# Designing a minibinder against a DUF2513 domain-containing protein

The target is a DUF2513 domain-containing protein from Gammaproteobacteria.

Target sequence: MRIDYDEMKKILNIFLDSPHAFITLKDTGILEVNDEQEEILLFTLLLMVENGLISNDELETGSPSCIGIHMTNSTPRVNSARKIRLTQNGHDFASALAQKPILERIKKEFADAPFDVVKDVSKSMLAKFFKDKLGLE

Starting binder: QEVEVTKEQAEYLLGKEYLPEYKEKIDKLFENGPTVKIEAEDDEEREEMKEALKAANKALKALKQ

Predicted structure:
């Protein structure tokens, strides 16, 4: 399954739109989606935690269990009340994806790139965008 | 179609890539006030810039805690 950057941006916005520092896994909609949407949402959440974009309330990240997802031989088990947050890396990436030209360029030109490359390129594009808007040469 | 940017937001968004090179220019840019106004080309770009600044603010809050 390819990385769905539209879904990733949607998840990032759930954190950004919350007035609180933490949301719960339930707030992502994991319990409300159909089977097709569940697979996309689950894959996107797994990618985000694997890459350190989200963590739990003890600042642990890197594995699905940190955010309340427990992989099994059958349907994954979820702890929907698990508190989760954006890490600093998550906020950095969210800032970049807020720019539609950056999101569209990632989807068009970096669709097959490793996610580490996408993170670096998106930060560079965002930094250049604001450098130019501030009139810095 | 203007968007206001604080010095902290500007420094965060420029990051390690540009902040060391442009620090003096940034200090001068903000010498007359806490914010600087930048121009968006249209309403869509203005909202995108505001969303990026919103994410930057949340990141800055997290660093202060």
């Amino acid at each position: 399954m390819r990385i769905d950057y539209d879904e990733m941006k949607k998840i990032l916005n759930i954190f950004l739109d919350s007035p609180h520092a933490f949301i719960t896994l339930k707030d992502t909609g994991i319990l409300e989606v159909n089977d097709e949407q569940e697979e996309i949402l689950l894959f996107t959440l797994l990618l985000m935690v694997e890459n350190g974009l989200i963590s739990n309330d003890e600042l642990e990240t890197g594995s699905p269990s940190c955010i309340g997802i427990h992989m099994t031989n059958s349907t994954p088990r979820v702890n929907s009340a698990r508190k989760i947050r954006l890490t600093q890396n998550g906020h950095d990436f969210a800032s970049a994806l807020a720019q539609k030209p950056i999101l569209e360029r990632i989807k068009k030109e970096f669709a097959d790139a490793p996610f580490d490359v996408v993170k670096d390129v998106s930060k560079s594009m965002l930094a250049k965008f604001f450098k130019d808007k501030l009139g810095l040469e | 179609q203007e968007v206001e940017v604080t010095k902290e937001q500007a420094e965060y968004l420029l990051g390690k890539e540009y902040l060391p090179e442009y620090k003096e220019k940034i200090d001068k840019l903000f010498e007359n006030g806490p914010t600087v106004k930048i121009e968006a080309e249209d309403d869509e770009e203005r909202e995108e810039m505001k969303e990026a600044l919103k994410a930057a603010n949340k990141a800055l809050k997290a660093l202060k805690q």

All structures and binding effects here are model predictions, so experiments might show something different.

## Trial 1: Leu14Tyr

Binding after Leu14Tyr is predicted to be weaker. Leu14, in the binder's first helix, packs against target Lys131. The tyrosine variant cannot be placed on the target with confidence, so there are no new contacts to interpret, though the larger ring may simply fit poorly. The starting design remains the baseline.

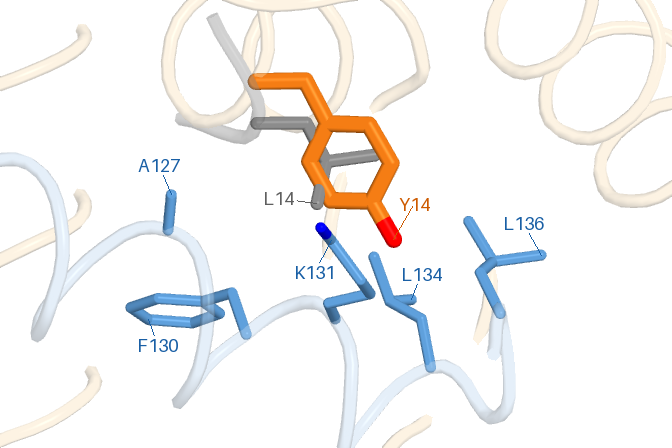
Leu14Tyr near target Lys131, Leu134 and Leu136, with the old side chain in gray, the new one in orange and target residues in blue. In every panel, a dashed line is a polar contact in that particular model; the discussion ignores those that don't recur across predictions.

## Trial 2: Ile38Trp

Modelled with the target, the Ile38Trp variant appears to be a much weaker binder. Ile38 sits on the binder's second strand and rests against target Phe130, Lys133 and Leu134. Again the model finds no reliable arrangement for the complex. My guess is that this largely hydrophobic patch has too little room for an indole. Isoleucine stays.

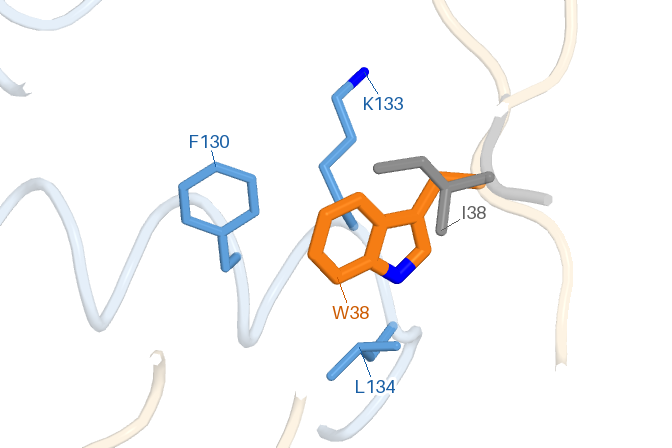
Ile38Trp beside target Phe130, Lys133 and Leu134.

## Trial 3: Ala52Ser

The binder with Ala52Ser is expected to bind more avidly than the baseline. Ala52, in the third helix, packs against target Ser95 and Phe130. Serine keeps that packing and adds hydrogen bonds to target Ser95 and Gln99. A hydroxyl seems to be enough to reach these polar partners without crowding them. This becomes the baseline.

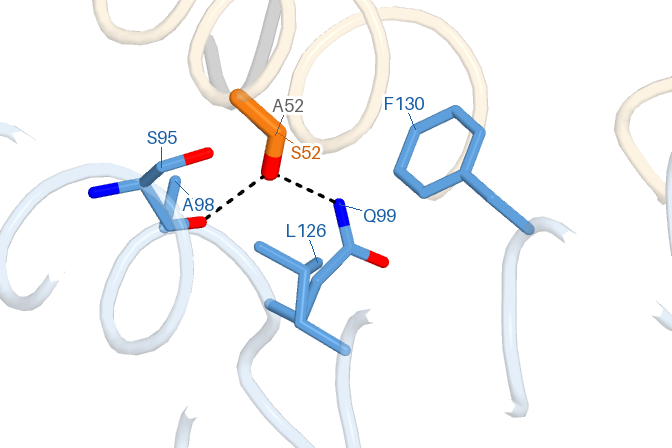
Ala52Ser among target Ser95, Gln99 and Phe130.

## Trial 4: Leu29Gln/Ser52Gln

After Leu29Gln/Ser52Gln, the binder is predicted to bind far more loosely. In the second helix, position 29 trades hydrophobic packing on target Leu134 for a hydrogen bond to its backbone. Gln52 still bonds to target Ser95 and Gln99 and now reaches Leu126, but binder Leu53 loses target Phe130 and binder Ala55 loses target Leu16. The longer side chain may be prying the third helix away, although either mutation could be responsible. Both are dropped.

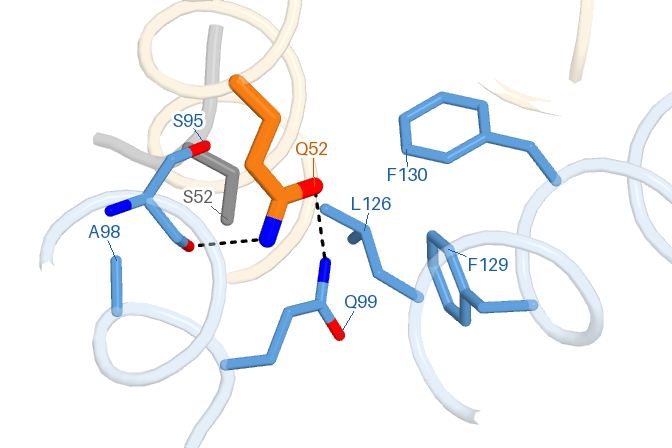
Ser52Gln with target Ser95, Gln99, Leu126 and Phe130.

## Trial 5: Tyr22Trp/Met49Tyr

With Tyr22Trp/Met49Tyr, computed affinity worsens sharply. Trp22, in the second helix, keeps the packing on target Lys131, Leu136 and Glu137 but loses tyrosine's hydrogen bond to the Glu137 backbone. In the third helix, Tyr49 retains methionine's contacts with target Phe129 and Phe130 and adds Gln99 and Lys133. Meanwhile binder Tyr18 comes off the target. The added bulk may shift how the binder sits, but the two effects cannot be separated. Neither mutation is kept.

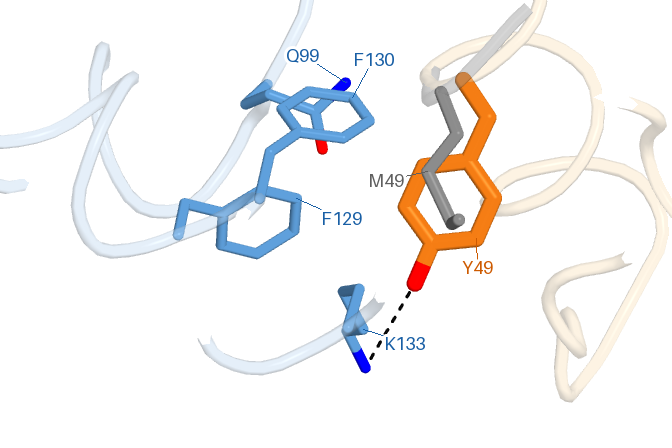
Met49Tyr against target Gln99, Phe129, Phe130 and Lys133.

## Trial 6: Ala62Gln

Here Ala62Gln raises predicted binding. Ala62, near the end of the third helix, only grazes target Arg85. Glutamine spans the gap and hydrogen bonds to target Arg85, His91 and the Leu86 backbone. Its amide can both donate and accept, which probably suits this mix of partners. It joins Ser52 in the baseline.

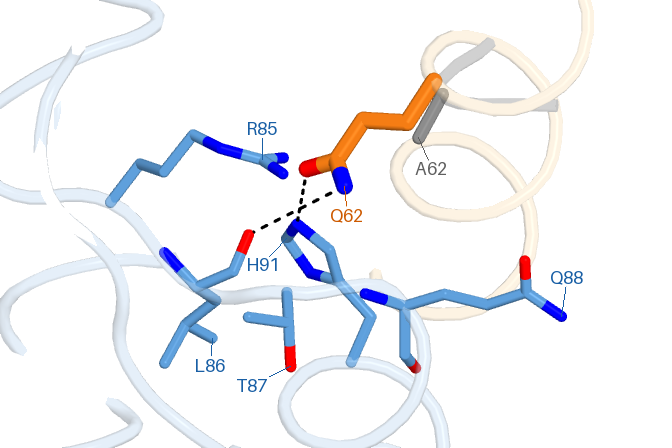
Ala62Gln facing target Arg85, Leu86 and His91.

## Trial 7: Leu14Arg/Glu45Gln

Binding after Leu14Arg/Glu45Gln is predicted to be much weaker. Arg14 gives up leucine's packing and merely brushes target Ala127 and Lys131, while nearby binder Glu17 loses target Ser124. In the third helix, Gln45 still packs on target Phe129, but the salt bridge to Lys133 becomes an ordinary hydrogen bond. Both mutations make the binder more positive beside target lysines, so either could hurt. The baseline stands.

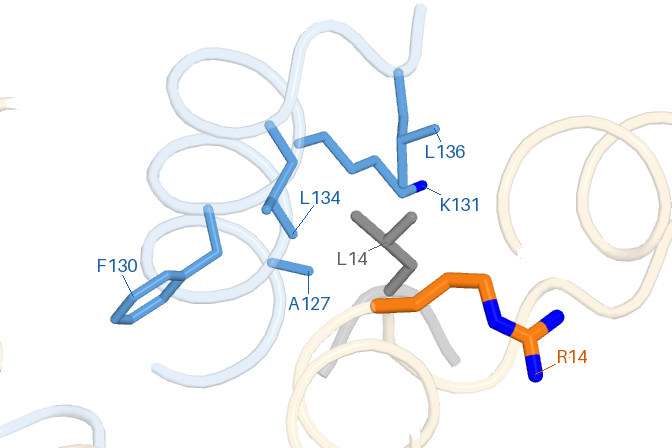
Leu14Arg near target Ala127 and Lys131.

## Trial 8: Glu51Gln/Lys54Arg

The modelled Glu51Gln/Lys54Arg variant looks like a stronger binder. Both positions are in the third helix. Glu51 hardly reaches target Ala98, whereas Gln51 packs on Ala98 and Leu16 and hydrogen bonds to target Asn13 and Asp17. Arg54 keeps lysine's packing and backbone hydrogen bond at target Leu16, but loses the salt bridge to Asp17. Binder Lys58 also loses its bond to the Leu16 backbone.

A neutral amide plausibly approaches Asp17 more easily than a carboxylate does, though neither mutation is tested alone. Both enter the baseline.

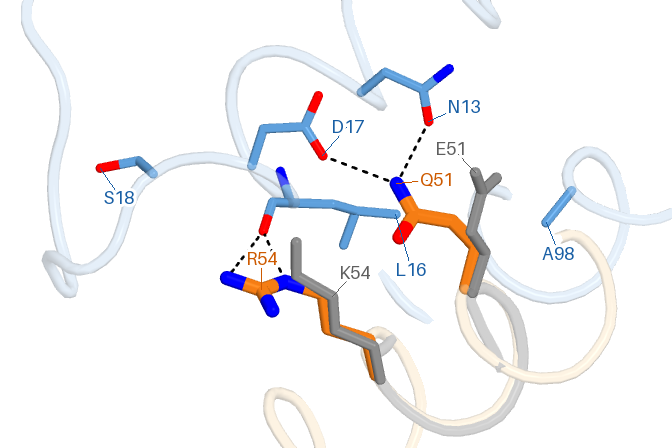
Glu51Gln/Lys54Arg beside target Asn13, Leu16, Asp17 and Ala98.

## Trial 9: Ala10Val

The binder with Ala10Val is expected to bind about as avidly as the baseline. In the first helix, valine turns a glancing contact with target Leu134 into proper packing. Binder Glu17 gains a salt bridge to target Lys131, but binder Tyr18 loses its packing on Ala127, Lys128 and Lys131. The gains and losses may cancel, and alanine is retained.

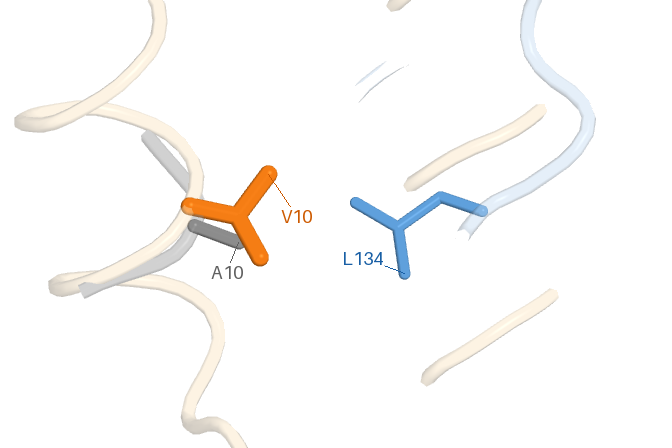
Ala10Val next to target Leu134.

## Trial 10: Ser52Tyr

After Ser52Tyr, the binder is predicted to bind much more loosely. The ring spreads across target Ser95, Ala98, Gln99, Leu126 and Phe130 and bonds to the Gln99 backbone, but serine's hydrogen bonds to Ser95 vanish. Binder Tyr12 and Leu13 also lose their packing on target Asp92 and Leu126, respectively. Together with the glutamine variant, this suggests a tight spot where a large side chain displaces its neighbours. Serine stays.

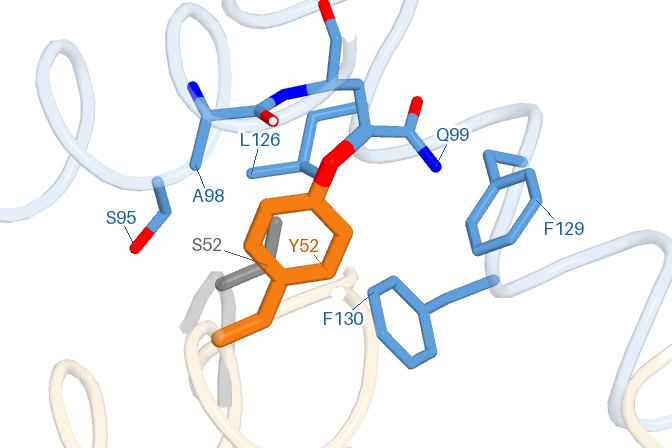
Ser52Tyr among target Ser95, Ala98, Gln99, Leu126 and Phe130.

## Trial 11: Ala59Leu/Gln62Ile

With Ala59Leu/Gln62Ile, computed affinity falls. Leu59, in the third helix, adds target Gln88 to alanine's contact with His91, while binder Tyr12 loses its hydrogen bond to Gln88. Ile62 cannot make glutamine's hydrogen bonds to target Arg85 and Leu86, and is left skimming the surface. Crowding at 59 and lost polarity at 62 are both plausible causes. The pair is discarded.

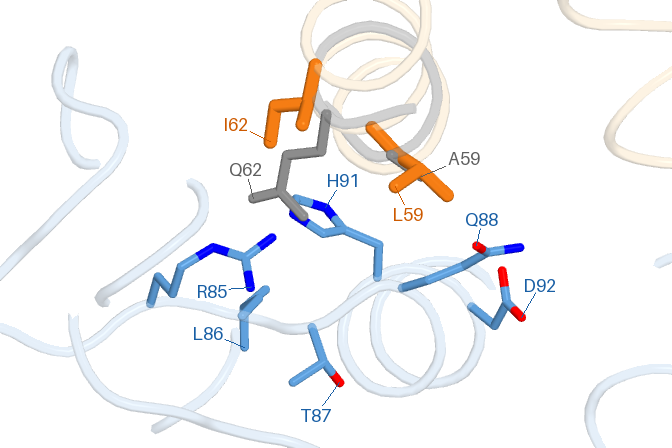
Ala59Leu/Gln62Ile near target Arg85, Leu86, Gln88 and His91.

## Trial 12: Glu48Leu

Here Glu48Leu greatly lowers predicted binding. Glu48, in the third helix, lies along target Ala98, Gln99 and Lys100. Leucine keeps the main-chain hydrogen bond to Gln99 but packs only on Lys100, and binder Gln51 loses target Asn13 and Leu16. Glutamate may help seat this stretch of helix, perhaps through attraction to Lys100, although no salt bridge is modelled between them. The baseline is unchanged.

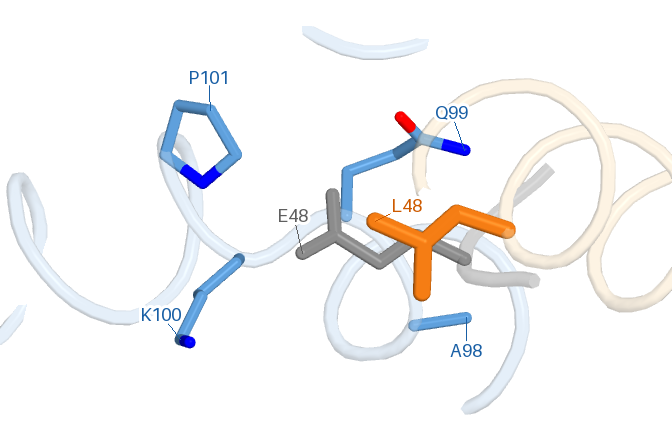
Glu48Leu beside target Ala98, Gln99 and Lys100.

## Trial 13: Gln62Glu

Binding after Gln62Glu is predicted to be weaker. Glutamate forms a salt bridge with target Arg85 and a hydrogen bond to His91, but loses glutamine's bond to the Leu86 backbone. A carboxylate cannot donate to a backbone carbonyl and is costlier to desolvate, which may outweigh the new charge pair. Glutamine is retained.

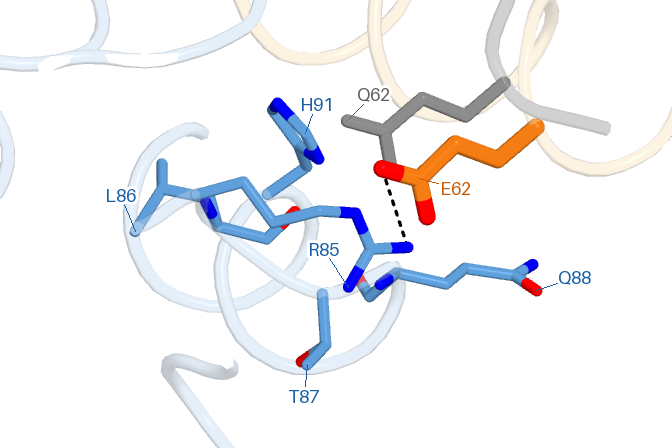
Gln62Glu facing target Arg85, Leu86 and His91.

## Trial 14: Tyr18Glu

Modelled with the target, the Tyr18Glu variant seems no different as a binder. Tyr18, in the second helix, packs on target Ala127, Lys128 and Lys131. Glutamate replaces this with a salt bridge to Lys131, and neighbouring binder Glu17 lets go of target Ser124. This lysine-rich edge apparently accepts either a ring or an acid. The baseline keeps tyrosine.

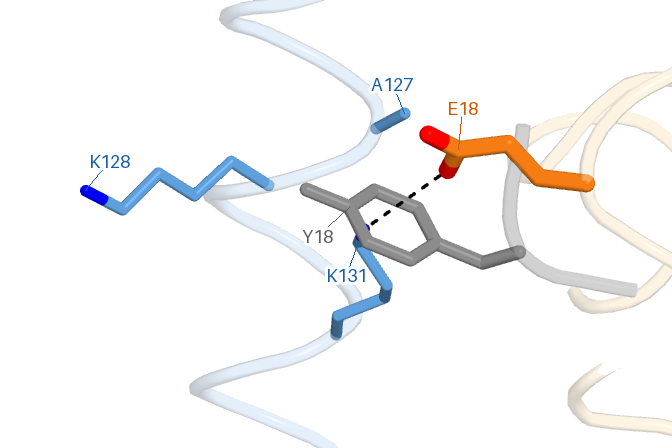
Tyr18Glu with target Ala127, Lys128 and Lys131.

## Trial 15: Leu14Pro

The binder with Leu14Pro is expected to bind far less avidly than the baseline. Proline still packs on target Lys131, but binder Glu17 loses target Ser124 and binder Tyr18 loses Ala127. Lacking a backbone NH, proline probably distorts the first helix and the loop that follows. Leucine stays, having outperformed the tyrosine and arginine variants too.

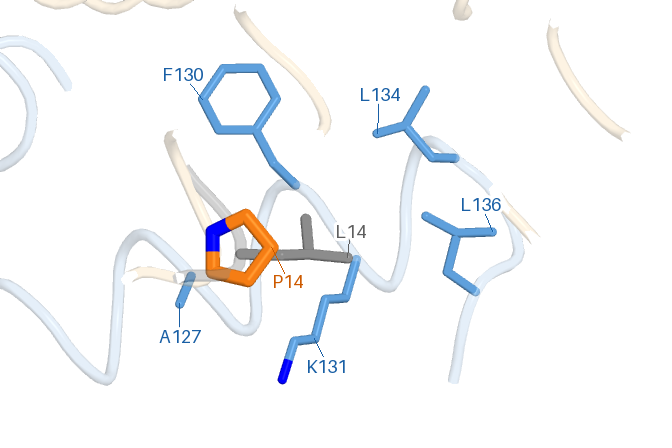
Leu14Pro near target Ala127 and Lys131.

## Trial 16: Ile38Tyr/Ala59Asn

After Ile38Tyr/Ala59Asn, predicted binding is far looser. Tyr38 hydrogen bonds to target Lys133 but abandons Phe130 and Leu134, and binder Glu39 loses its main-chain bond to Lys133. Asn59 gains hydrogen bonds to target Gln88, His91 and Asp92, while binder Tyr12 loses its bond to Gln88 and its packing on Asp92, just as in the Leu59 variant. The earlier tryptophan result makes the ring at 38 a suspect, but Asn59 may contribute. Neither is adopted.

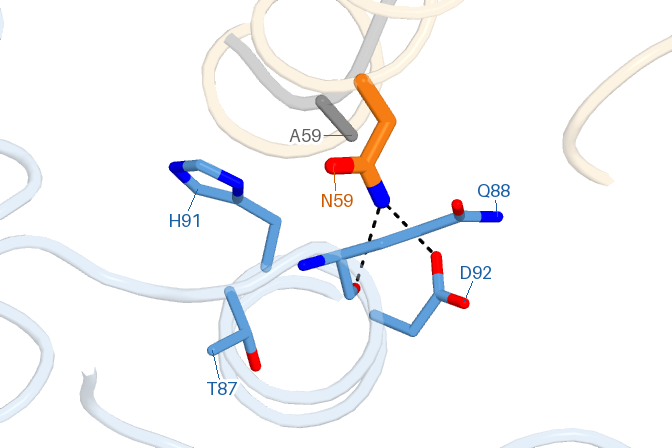
Ala59Asn beside target Gln88, His91 and Asp92.

## Trial 17: Glu39Pro/Met49Phe

With Glu39Pro/Met49Phe, computed affinity declines. Proline, on the second strand, cannot donate a main-chain hydrogen bond, and the one from position 39 to target Lys133 disappears. Phe49 adds target Gln99 and Phe130 to methionine's current contacts with Phe129 and Lys133, but binder Glu45 and Leu53 lose their packing on the target phenylalanines. Either the missing bond or the bulkier ring could explain the decline. The baseline stands.

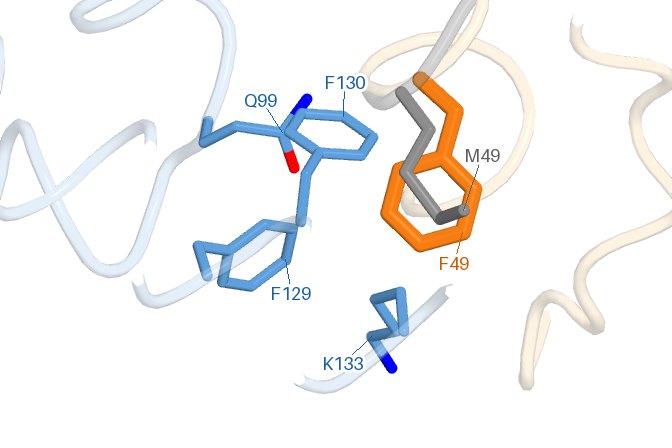
Met49Phe against target Gln99, Phe129, Phe130 and Lys133.

## Trial 18: Glu48Met

Here Glu48Met sharply lowers predicted binding. Methionine keeps the contacts with target Gln99 and Lys100 and reaches Pro101, but loses Ala98. As with leucine, binder Gln51 comes away from target Asn13 and Leu16, and binder Tyr12 stops packing on Asp92. Such similar losses from differently shaped hydrophobic residues suggest that glutamate's charge or polarity matters. It is retained.

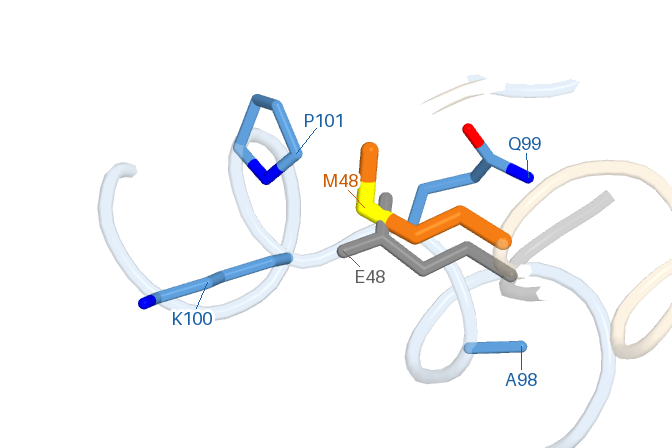
Glu48Met beside target Ala98, Gln99, Lys100 and Pro101.

## The final design

The best design carries Glu51Gln/Ala52Ser/Lys54Arg/Ala62Gln, all in the third helix. It is predicted to bind far better than the starting design, and its interface is modelled with confidence.

Final binder: QEVEVTKEQAEYLLGKEYLPEYKEKIDKLFENGPTVKIEAEDDEEREEMKQSLRAANKALKQLKQ

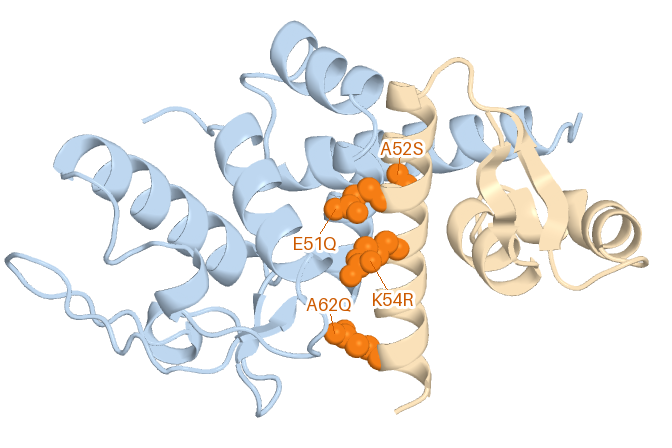
The final complex, with the target in pale blue, the binder in pale orange and the side chains that differ from the start as orange spheres.

## What this target wants from a binder

The predictions favor aliphatic packing against the target's C-terminal region. Binder Leu13, Leu29, Ile38 and Leu53 cover target Leu126, Phe130 and Leu134, with Met49 on Phe129 and Leu14 on Lys131. Around this patch, the favored design keeps Tyr22 bonded to the target Glu137 backbone, the main chain of Glu39 bonded to Lys133, and Glu44 and Glu45 paired with target Lys100 and Lys133.

Along the third helix, the predictions favor polar side chains sized to their sites: a small hydroxyl at 52 for target Ser95 and Gln99, a neutral amide at 62 for Arg85 and the Leu86 backbone, and glutamate at 48. Gln51 and Arg54 are favored as a pair beside target Leu16 and Asp17. Alanine at 59 appears to leave room for binder Tyr12 to engage target Gln88 and Asp92. Positions 10 and 18 seem more forgiving.

The predictions disfavor rings at 14, 38 and 52, proline at 14, hydrophobic residues at 48 and an acid at 62. Aromatics at 49, larger residues at 59 and proline at 39 also look risky, though they appear only in paired mutations. Extra contacts at one position are a poor guide to predicted binding when they come at the expense of contacts nearby.